Student: The target is an ArpU family transcriptional regulator from Listeriaceae: MNKCKEAERLLFKYNTLLLSLPKRSMPRRTEDNQLKLTKRIAESTMYTEIRQITDAINKLNGDQREVLLAKYVSQKKRTNIEVYMSIGWSESHYYRLKKAALEGFLTAYYAEQTQAKPVMTH
The starting minibinder is: MNASDYDKEQREIILEVALPFLKFEIDAYKRGEDVSELRAIVDRFLKMLGMSYKELVDIYFARNQ

Co-folded model of the target and the binder:
């Protein structure tokens, strides 16, 4: 599986997890589109999975984060055309940035996985 | 957001997400806790998957025996 496809799978899972939550539990978005997890998400039994993906998204630069949130983390499924038209980017810039964002996200996500160790076990 | 809106791989992902929530509902039920919020979440996943509650429960027990 290529990096972009794998990243898309993780973002689909993330959005699926978020859609299972009440609207008041959704992550809040800062001015730079960084995601801040709510107290209710911190109390969720799926917290670890949500946090790991959130942290990887937050490591991206602002443009990369914006494109991934617009395309993959939303209540409504949007076409690529809808996304780059709404942000105001050219088609070619959008696709270059989206590819870089997906690859950067996956790199950040797996970097976190290699750091996570249970205390005194595994 | 119907079962036909998702390809086979996406439905597998939804199932992987749904099973832990079913586990949480079952565990809460055993403890005598209110499960209405957990069941509502499971019901949303059932609609996305196009399956019955019984079918999901059968899958859960087959995998967690």

Tutor: All structures and outcomes here are computed, and none is confirmed by experiment.

Student: What happens in the first trial, with the binder changes Y to S at position 6, Q to E at 10 and I to V at 14?

Tutor: Predicted affinity decreases, so the start remains the parent sequence, the best design so far on which each trial builds. E10 adds a salt bridge to target K77, and V14 still touches target F12 and T16. However, serine loses the contact that Y6's ring makes with target F12, which may outweigh the new bridge.

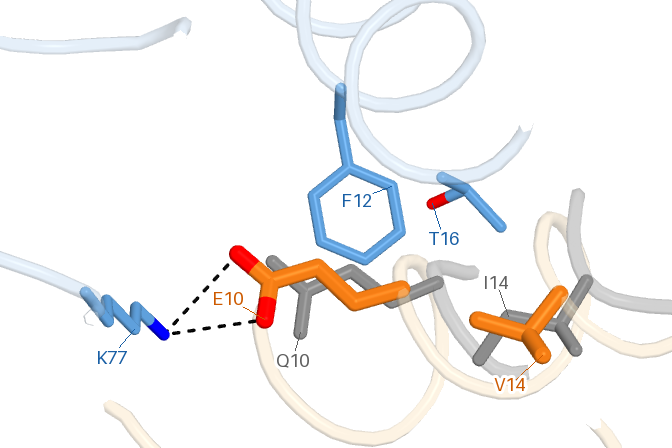
I to V at position 14 and Q to E at 10, with old side chains gray, new ones orange, and target F12, T16 and K77 blue. Throughout, dashed lines are the polar contacts of just the one model drawn; a bond that most other predictions lack is treated as absent in the text.

Student: What about E to F at position 9, I to T at 13, F to W at 24 and E to R at 37?

Tutor: That is a predicted loss. In the binder's first helix, E9 pairs with positively charged target K5 and R9, whereas uncharged F9 merely rests against R9. The smaller T13 also loses target R9, so both changes plausibly contribute.

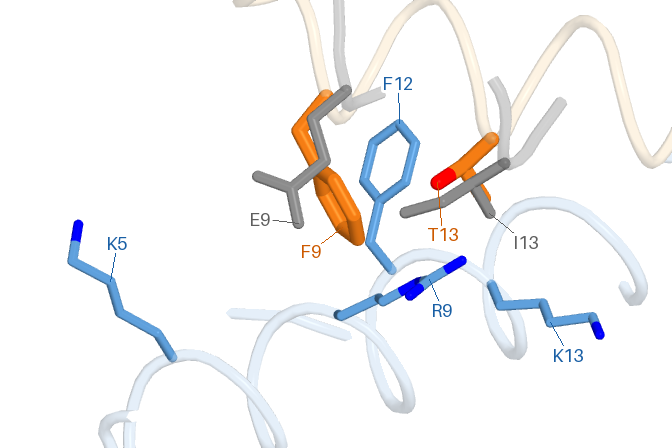
I to T at position 13 and E to F at 9, beside target K5, R9, F12 and K13.

Student: And I to M at position 13, I to W at 41 and R to Y at 44?

Tutor: Predicted affinity decreases sharply. In the parent sequence, I13 nestles among target R9, F12 and K13, while R44 on the second helix hydrogen-bonds to the backbone of target S20. The variant cannot be placed reliably, so its contacts offer no explanation.

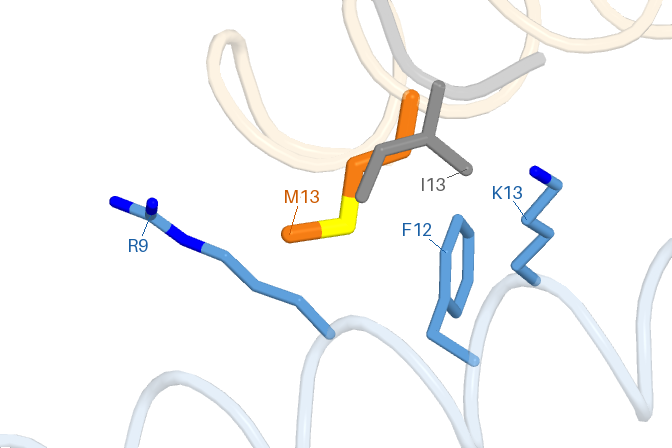
I to M at position 13, with target R9, F12 and K13.

Student: How do E to I at position 9, F to K at 21, F to L at 24 and E to H at 37 fare?

Tutor: The modelled interaction gets weaker, and the binder shifts. I9 cannot form salt bridges, and L24 loses target T45. Position 21 trades hydrophobic contact with target L17 and M46 for a backbone hydrogen bond to target S20, perhaps a poor exchange.

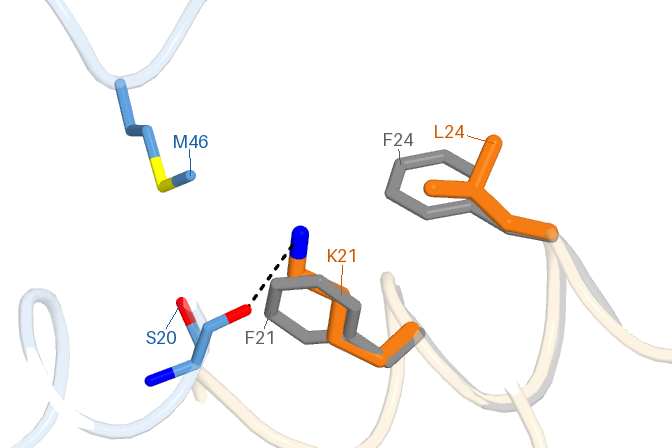
F to K at position 21 and F to L at 24 near target S20 and M46, with the old binder laid onto the new pose.

Student: What follows from E to Q at position 9, Q to A at 10 and P to V at 20?

Tutor: A large predicted loss, with no trustworthy bound structure. The changes remove the charge that pairs with target K5 and R9 and shorten a side chain lying against target F12, but these are only possible causes.

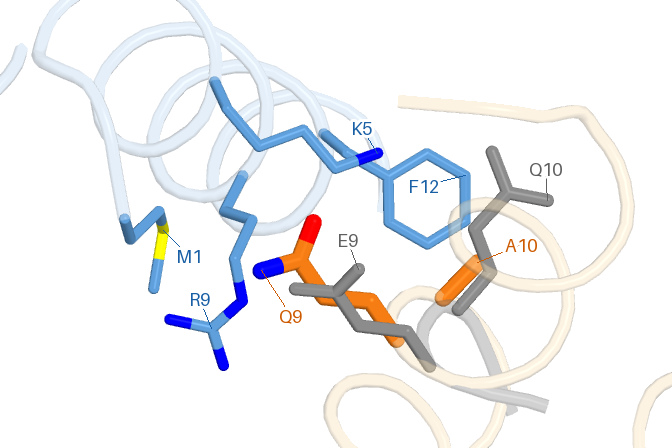
E to Q at position 9 and Q to A at 10 near target K5, R9 and F12, with the variant laid onto the earlier pose.

Student: Suppose the changes are I to L at position 13, I to V at 14, F to Q at 24 and R to G at 44?

Tutor: They are computed to be unfavorable. V14 and Q24 keep their partners, but L13 no longer reaches target K13, and glycine gives up arginine's hold on target S20. Glycine may also loosen the second helix.

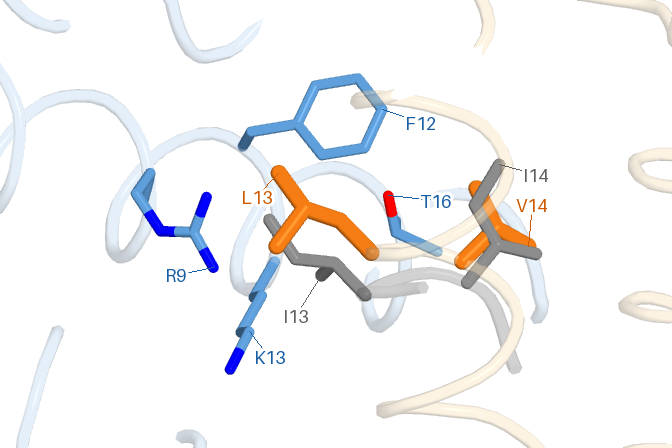
I to L at position 13 and I to V at 14, against target R9, F12, K13 and T16.

Student: What about E to M at position 9, V to I at 17 and F to L at 21?

Tutor: The modelled interaction gets much weaker. M9 forfeits the salt bridges, L21 keeps target M46 but loses L17, and binder I14 comes away from target F12. I17 touches target K13, T16 and L17 just as valine does, so the visible damage lies elsewhere.

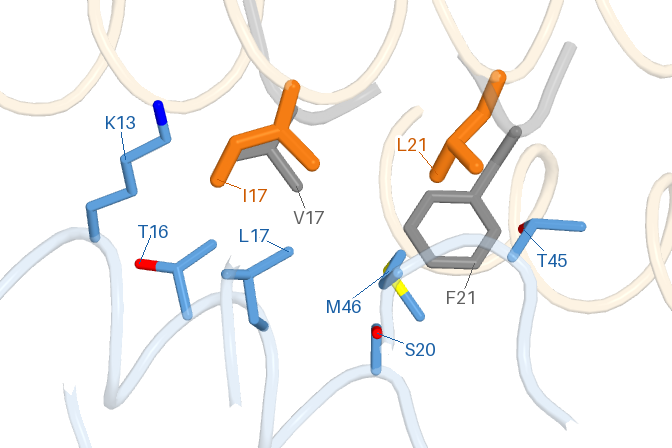
V to I at position 17 and F to L at 21, with target K13, T16, L17 and M46.

Student: And E to L at position 9, I to L at 14 and R to E at 44?

Tutor: This is computed to be strongly unfavorable, and the binder's placement is uncertain. On chemistry alone, leucine cannot replace E9's charge, and glutamate cannot donate R44's hydrogen bond to the target backbone.

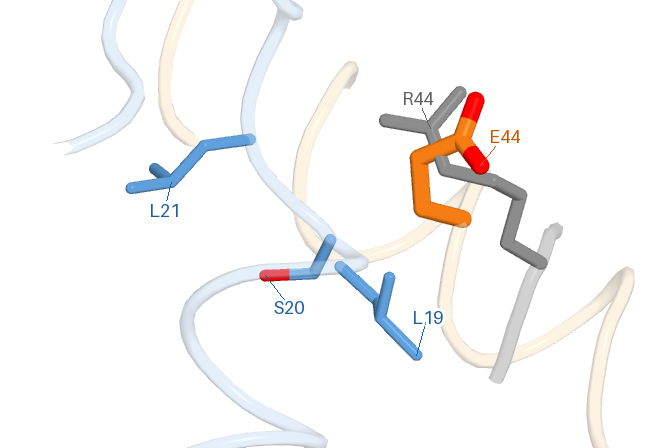
R to E at position 44, beside target L19, S20 and L21.

Student: How does the trial with I to D at position 13, F to L at 21 and I to R at 41 turn out?

Tutor: Predicted affinity decreases. D13 forms a salt bridge with target R9, and R41 bonds to the backbone of target S20. Yet the binder shifts, position 13 loses target F12 and K13, and position 21 loses target L17 and M46. The new polar contacts apparently do not repay the lost packing.

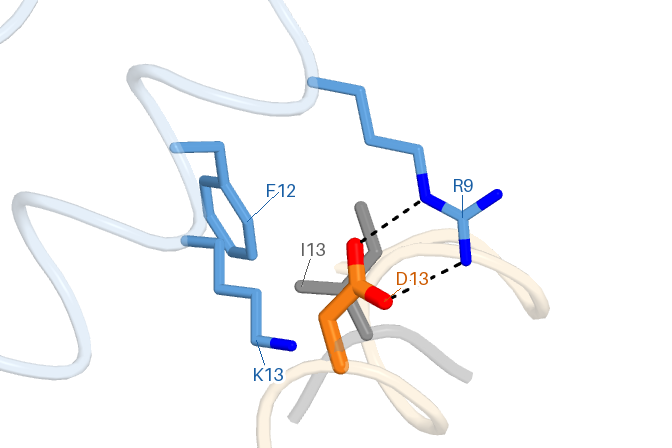
I to D at position 13, with target R9, F12 and K13.

Student: What of Y to W at position 6, I to N at 13, V to W at 17 and R to Y at 44?

Tutor: The predicted loss is large, and no dependable complex emerges. Tryptophan may be too bulky for valine's place among target K13, T16 and L17, though the other changes could equally be responsible.

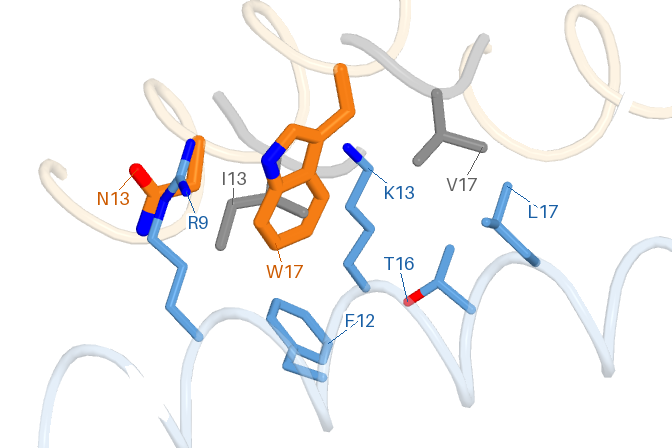
V to W at position 17 and I to N at 13, near target F12, K13, T16 and L17.

Student: And I to K at position 13, F to L at 21 and E to Q at 37?

Tutor: Predicted affinity decreases steeply, so the parent sequence is still the start. There are no reliable new contacts to read, but lysine would put a positive charge beside target R9 and K13, where repulsion is plausible.

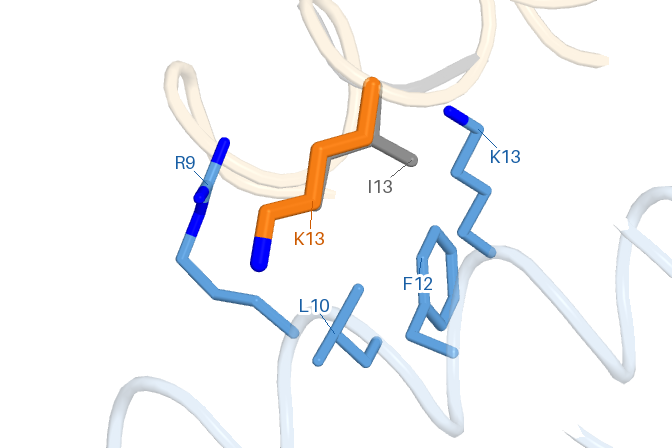
I to K at position 13 near target R9, F12 and K13, with the variant laid onto the earlier pose.

Student: What happens with P to D at position 20, F to D at 24 and F to N at 45?

Tutor: A large predicted gain, and this becomes the parent sequence. D20 touches target M46, where proline has no lasting contact, and D24 adds a hydrogen bond to target T45. N45 hydrogen-bonds to target S20, replacing a bulky ring against T16 and S20. Binder E16 also gains a salt bridge to target K13. Removing proline may regularize the first helix, and removing the ring at 45 may ease the fit, but no change is tested alone.

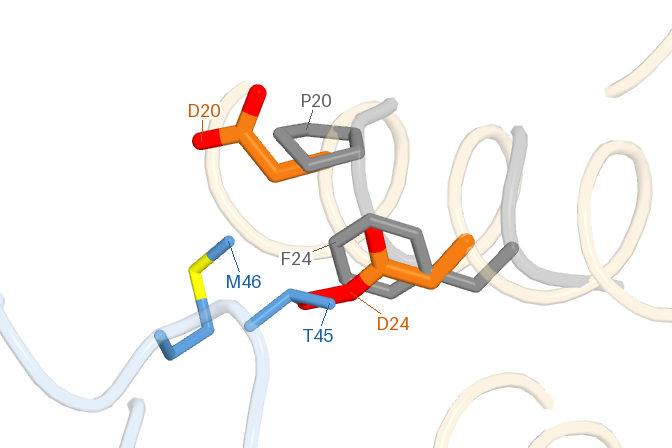
F to D at position 24 and P to D at 20, beside target T45 and M46.

Student: How about E to D at position 9, E to P at 37 and M to S at 48?

Tutor: The modelled interaction gets weaker. D9 pairs with target K5 and R9, so the cause may lie in the second helix. There P37 loses the salt bridges that E37 now makes to target R24 and R40, and S48 loses methionine's contact with target L19.

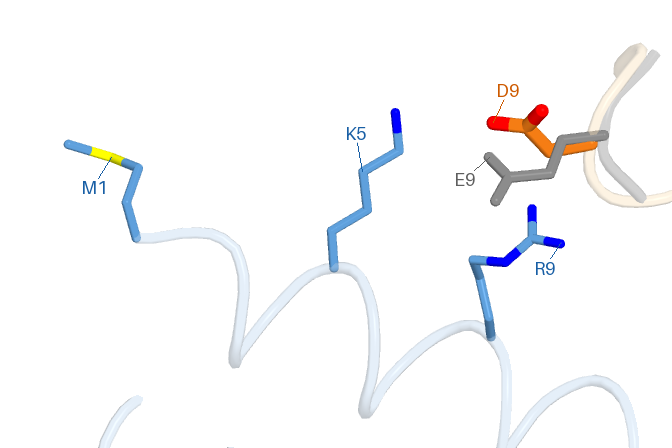
E to D at position 9, with target K5 and R9.

Student: And Q to V at position 10, I to E at 13 and M to L at 48?

Tutor: These are computed to be highly unfavorable. The old residues all touch the target, at F12 and L19 among other places, but the variant has no credible docking arrangement, so the cause stays open.

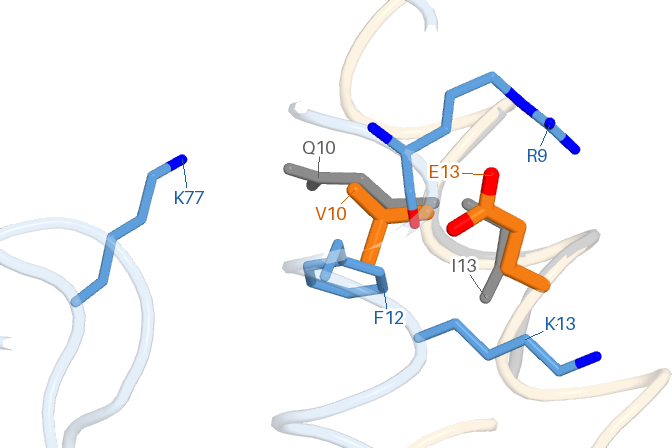
I to E at position 13 and Q to V at 10 near target R9, F12, K13 and K77, with the variant laid onto the earlier pose.

Student: What do I to M at position 13, E to P at 16 and N to Q at 45 do?

Tutor: They bring a large predicted loss. Q45 keeps the hydrogen bond to target S20, but P16 loses the bridge to target K13 and may distort the first helix. The binder slips along the target, with M13 meeting target T16 instead of R9.

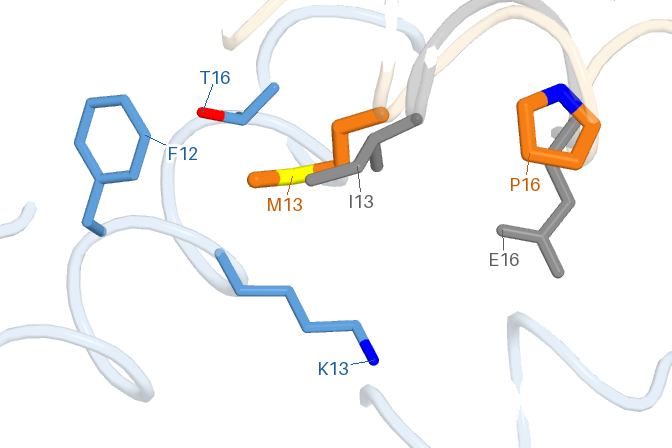
I to M at position 13 and E to P at 16 near target F12, K13 and T16, with the old binder laid onto the new pose.

Student: What about M to N at position 1, Q to E at 10, I to S at 41 and N to L at 45?

Tutor: Predicted affinity increases, and all four changes enter the parent sequence. N1 and S41 add hydrogen bonds to the target backbone at Q75 and S20, respectively. E10 pairs with target K77 while staying against F12, and L45 touches target S20 without asparagine's hydrogen bond. The added polar contacts probably help together. E10 also appears in the first trial's predicted loss, so its companions seem to matter.

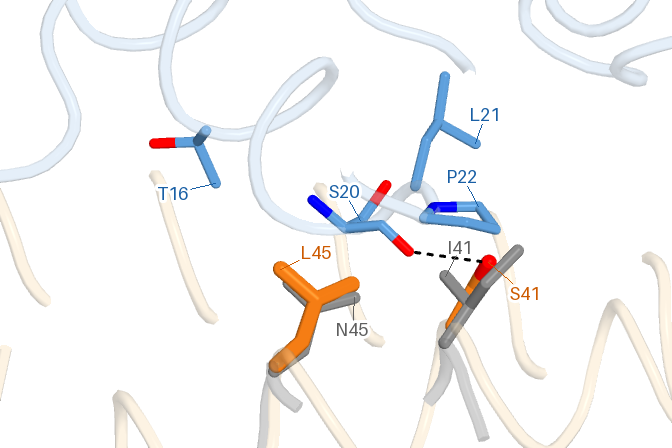
I to S at position 41 and N to L at 45, with target T16, S20, L21 and P22.

Student: And D to S at position 5, Y to G at 6, E to Y at 16 and V to M at 17?

Tutor: The modelled interaction gets far weaker. M17 keeps valine's partners, but loop positions 5 and 6 release target K77 and F12, and Y16 loses the salt bridge to target K13. Losing several anchors at once is the likely cause.

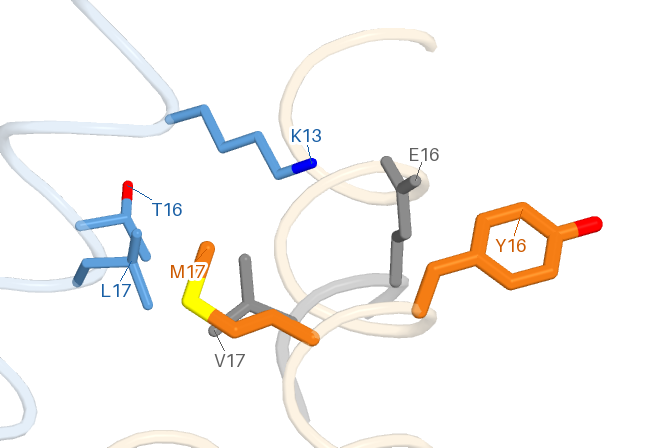
V to M at position 17 and E to Y at 16, beside target K13, T16 and L17.

Student: How do S to E at position 4, D to A at 20 and D to F at 24 compare?

Tutor: Predicted affinity is essentially unchanged, and the parent sequence stays. Position 4 remains out of contact, A20 loses target M46, and F24 covers target T45 and M46 without the hydrogen bond. Packing may compensate, which suggests that neither aspartate is essential.

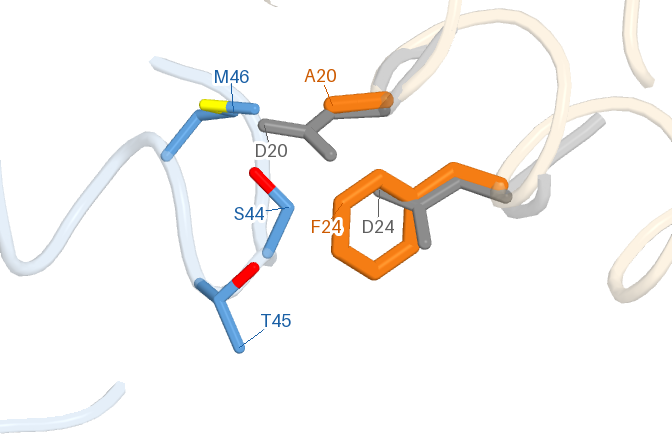
D to F at position 24 and D to A at 20, with target S44, T45 and M46.

Student: What about I to V at position 13, F to Y at 21 and L to A at 38?

Tutor: That is a predicted loss, so the changes are dropped. V13 keeps isoleucine's partners, Y21 adds a hydrogen bond to target S20, and A38 loses only a glancing contact with target T45. Target R9 switches its salt bridge from binder E9 to E16. These contacts do not clearly explain the result.

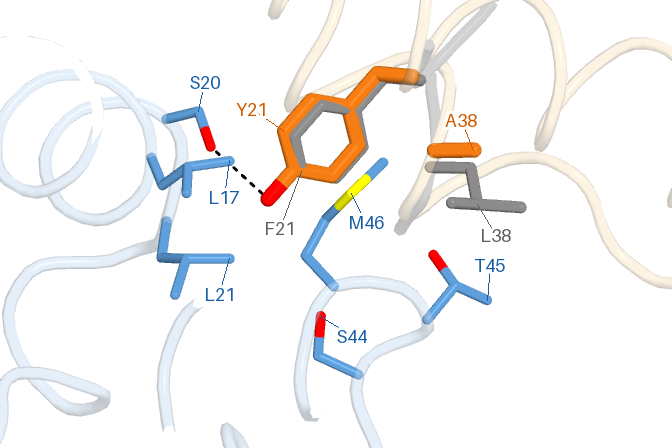
F to Y at position 21 and L to A at 38, near target L17, S20, T45 and M46.

Student: Which design is best overall?

Tutor: The one from trial 16, a large predicted gain over the start, carrying N1, E10, D20, D24, S41 and L45: NNASDYDKEEREIILEVALDFLKDEIDAYKRGEDVSELRASVDRLLKMLGMSYKELVDIYFARNQ

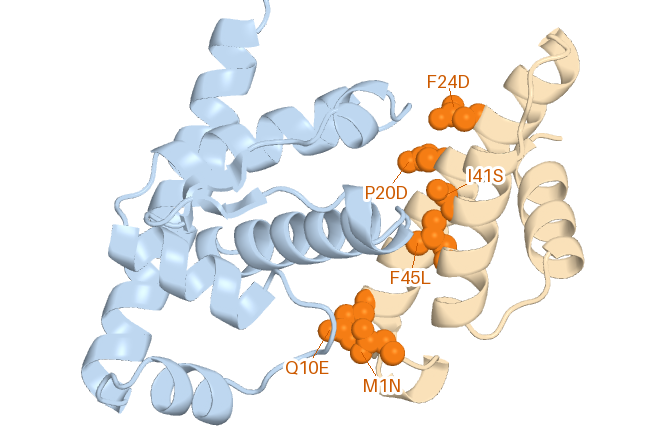
The whole final complex, with the target pale blue, the binder pale orange and side chains that differ from the start as orange spheres.

Student: What does this target want from a binder?

Tutor: The predictions favor a hydrophobic strip of Y6, I13, I14 and V17 along the target helix around F12, T16 and L17, with F21 against target S20 and M46. Acidic E9, E10 and E16 border it, pairing with target K5, R9, K77 and K13, while N1 and D5 hold the target loop at Q75 and K77.

Near target S20, they favor hydrogen-bond donors such as S41 and R44, and both gains come with a side chain smaller than phenylalanine at position 45. Positions 20 and 24 accept either two aspartates or alanine with phenylalanine.

They disfavor removing the charge at 9 or 16, enlarging V17, putting proline into the helices, or replacing Y6, I13, I14, F21 or R44, even conservatively. Since every trial combines changes, these preferences are inferences from recurring patterns.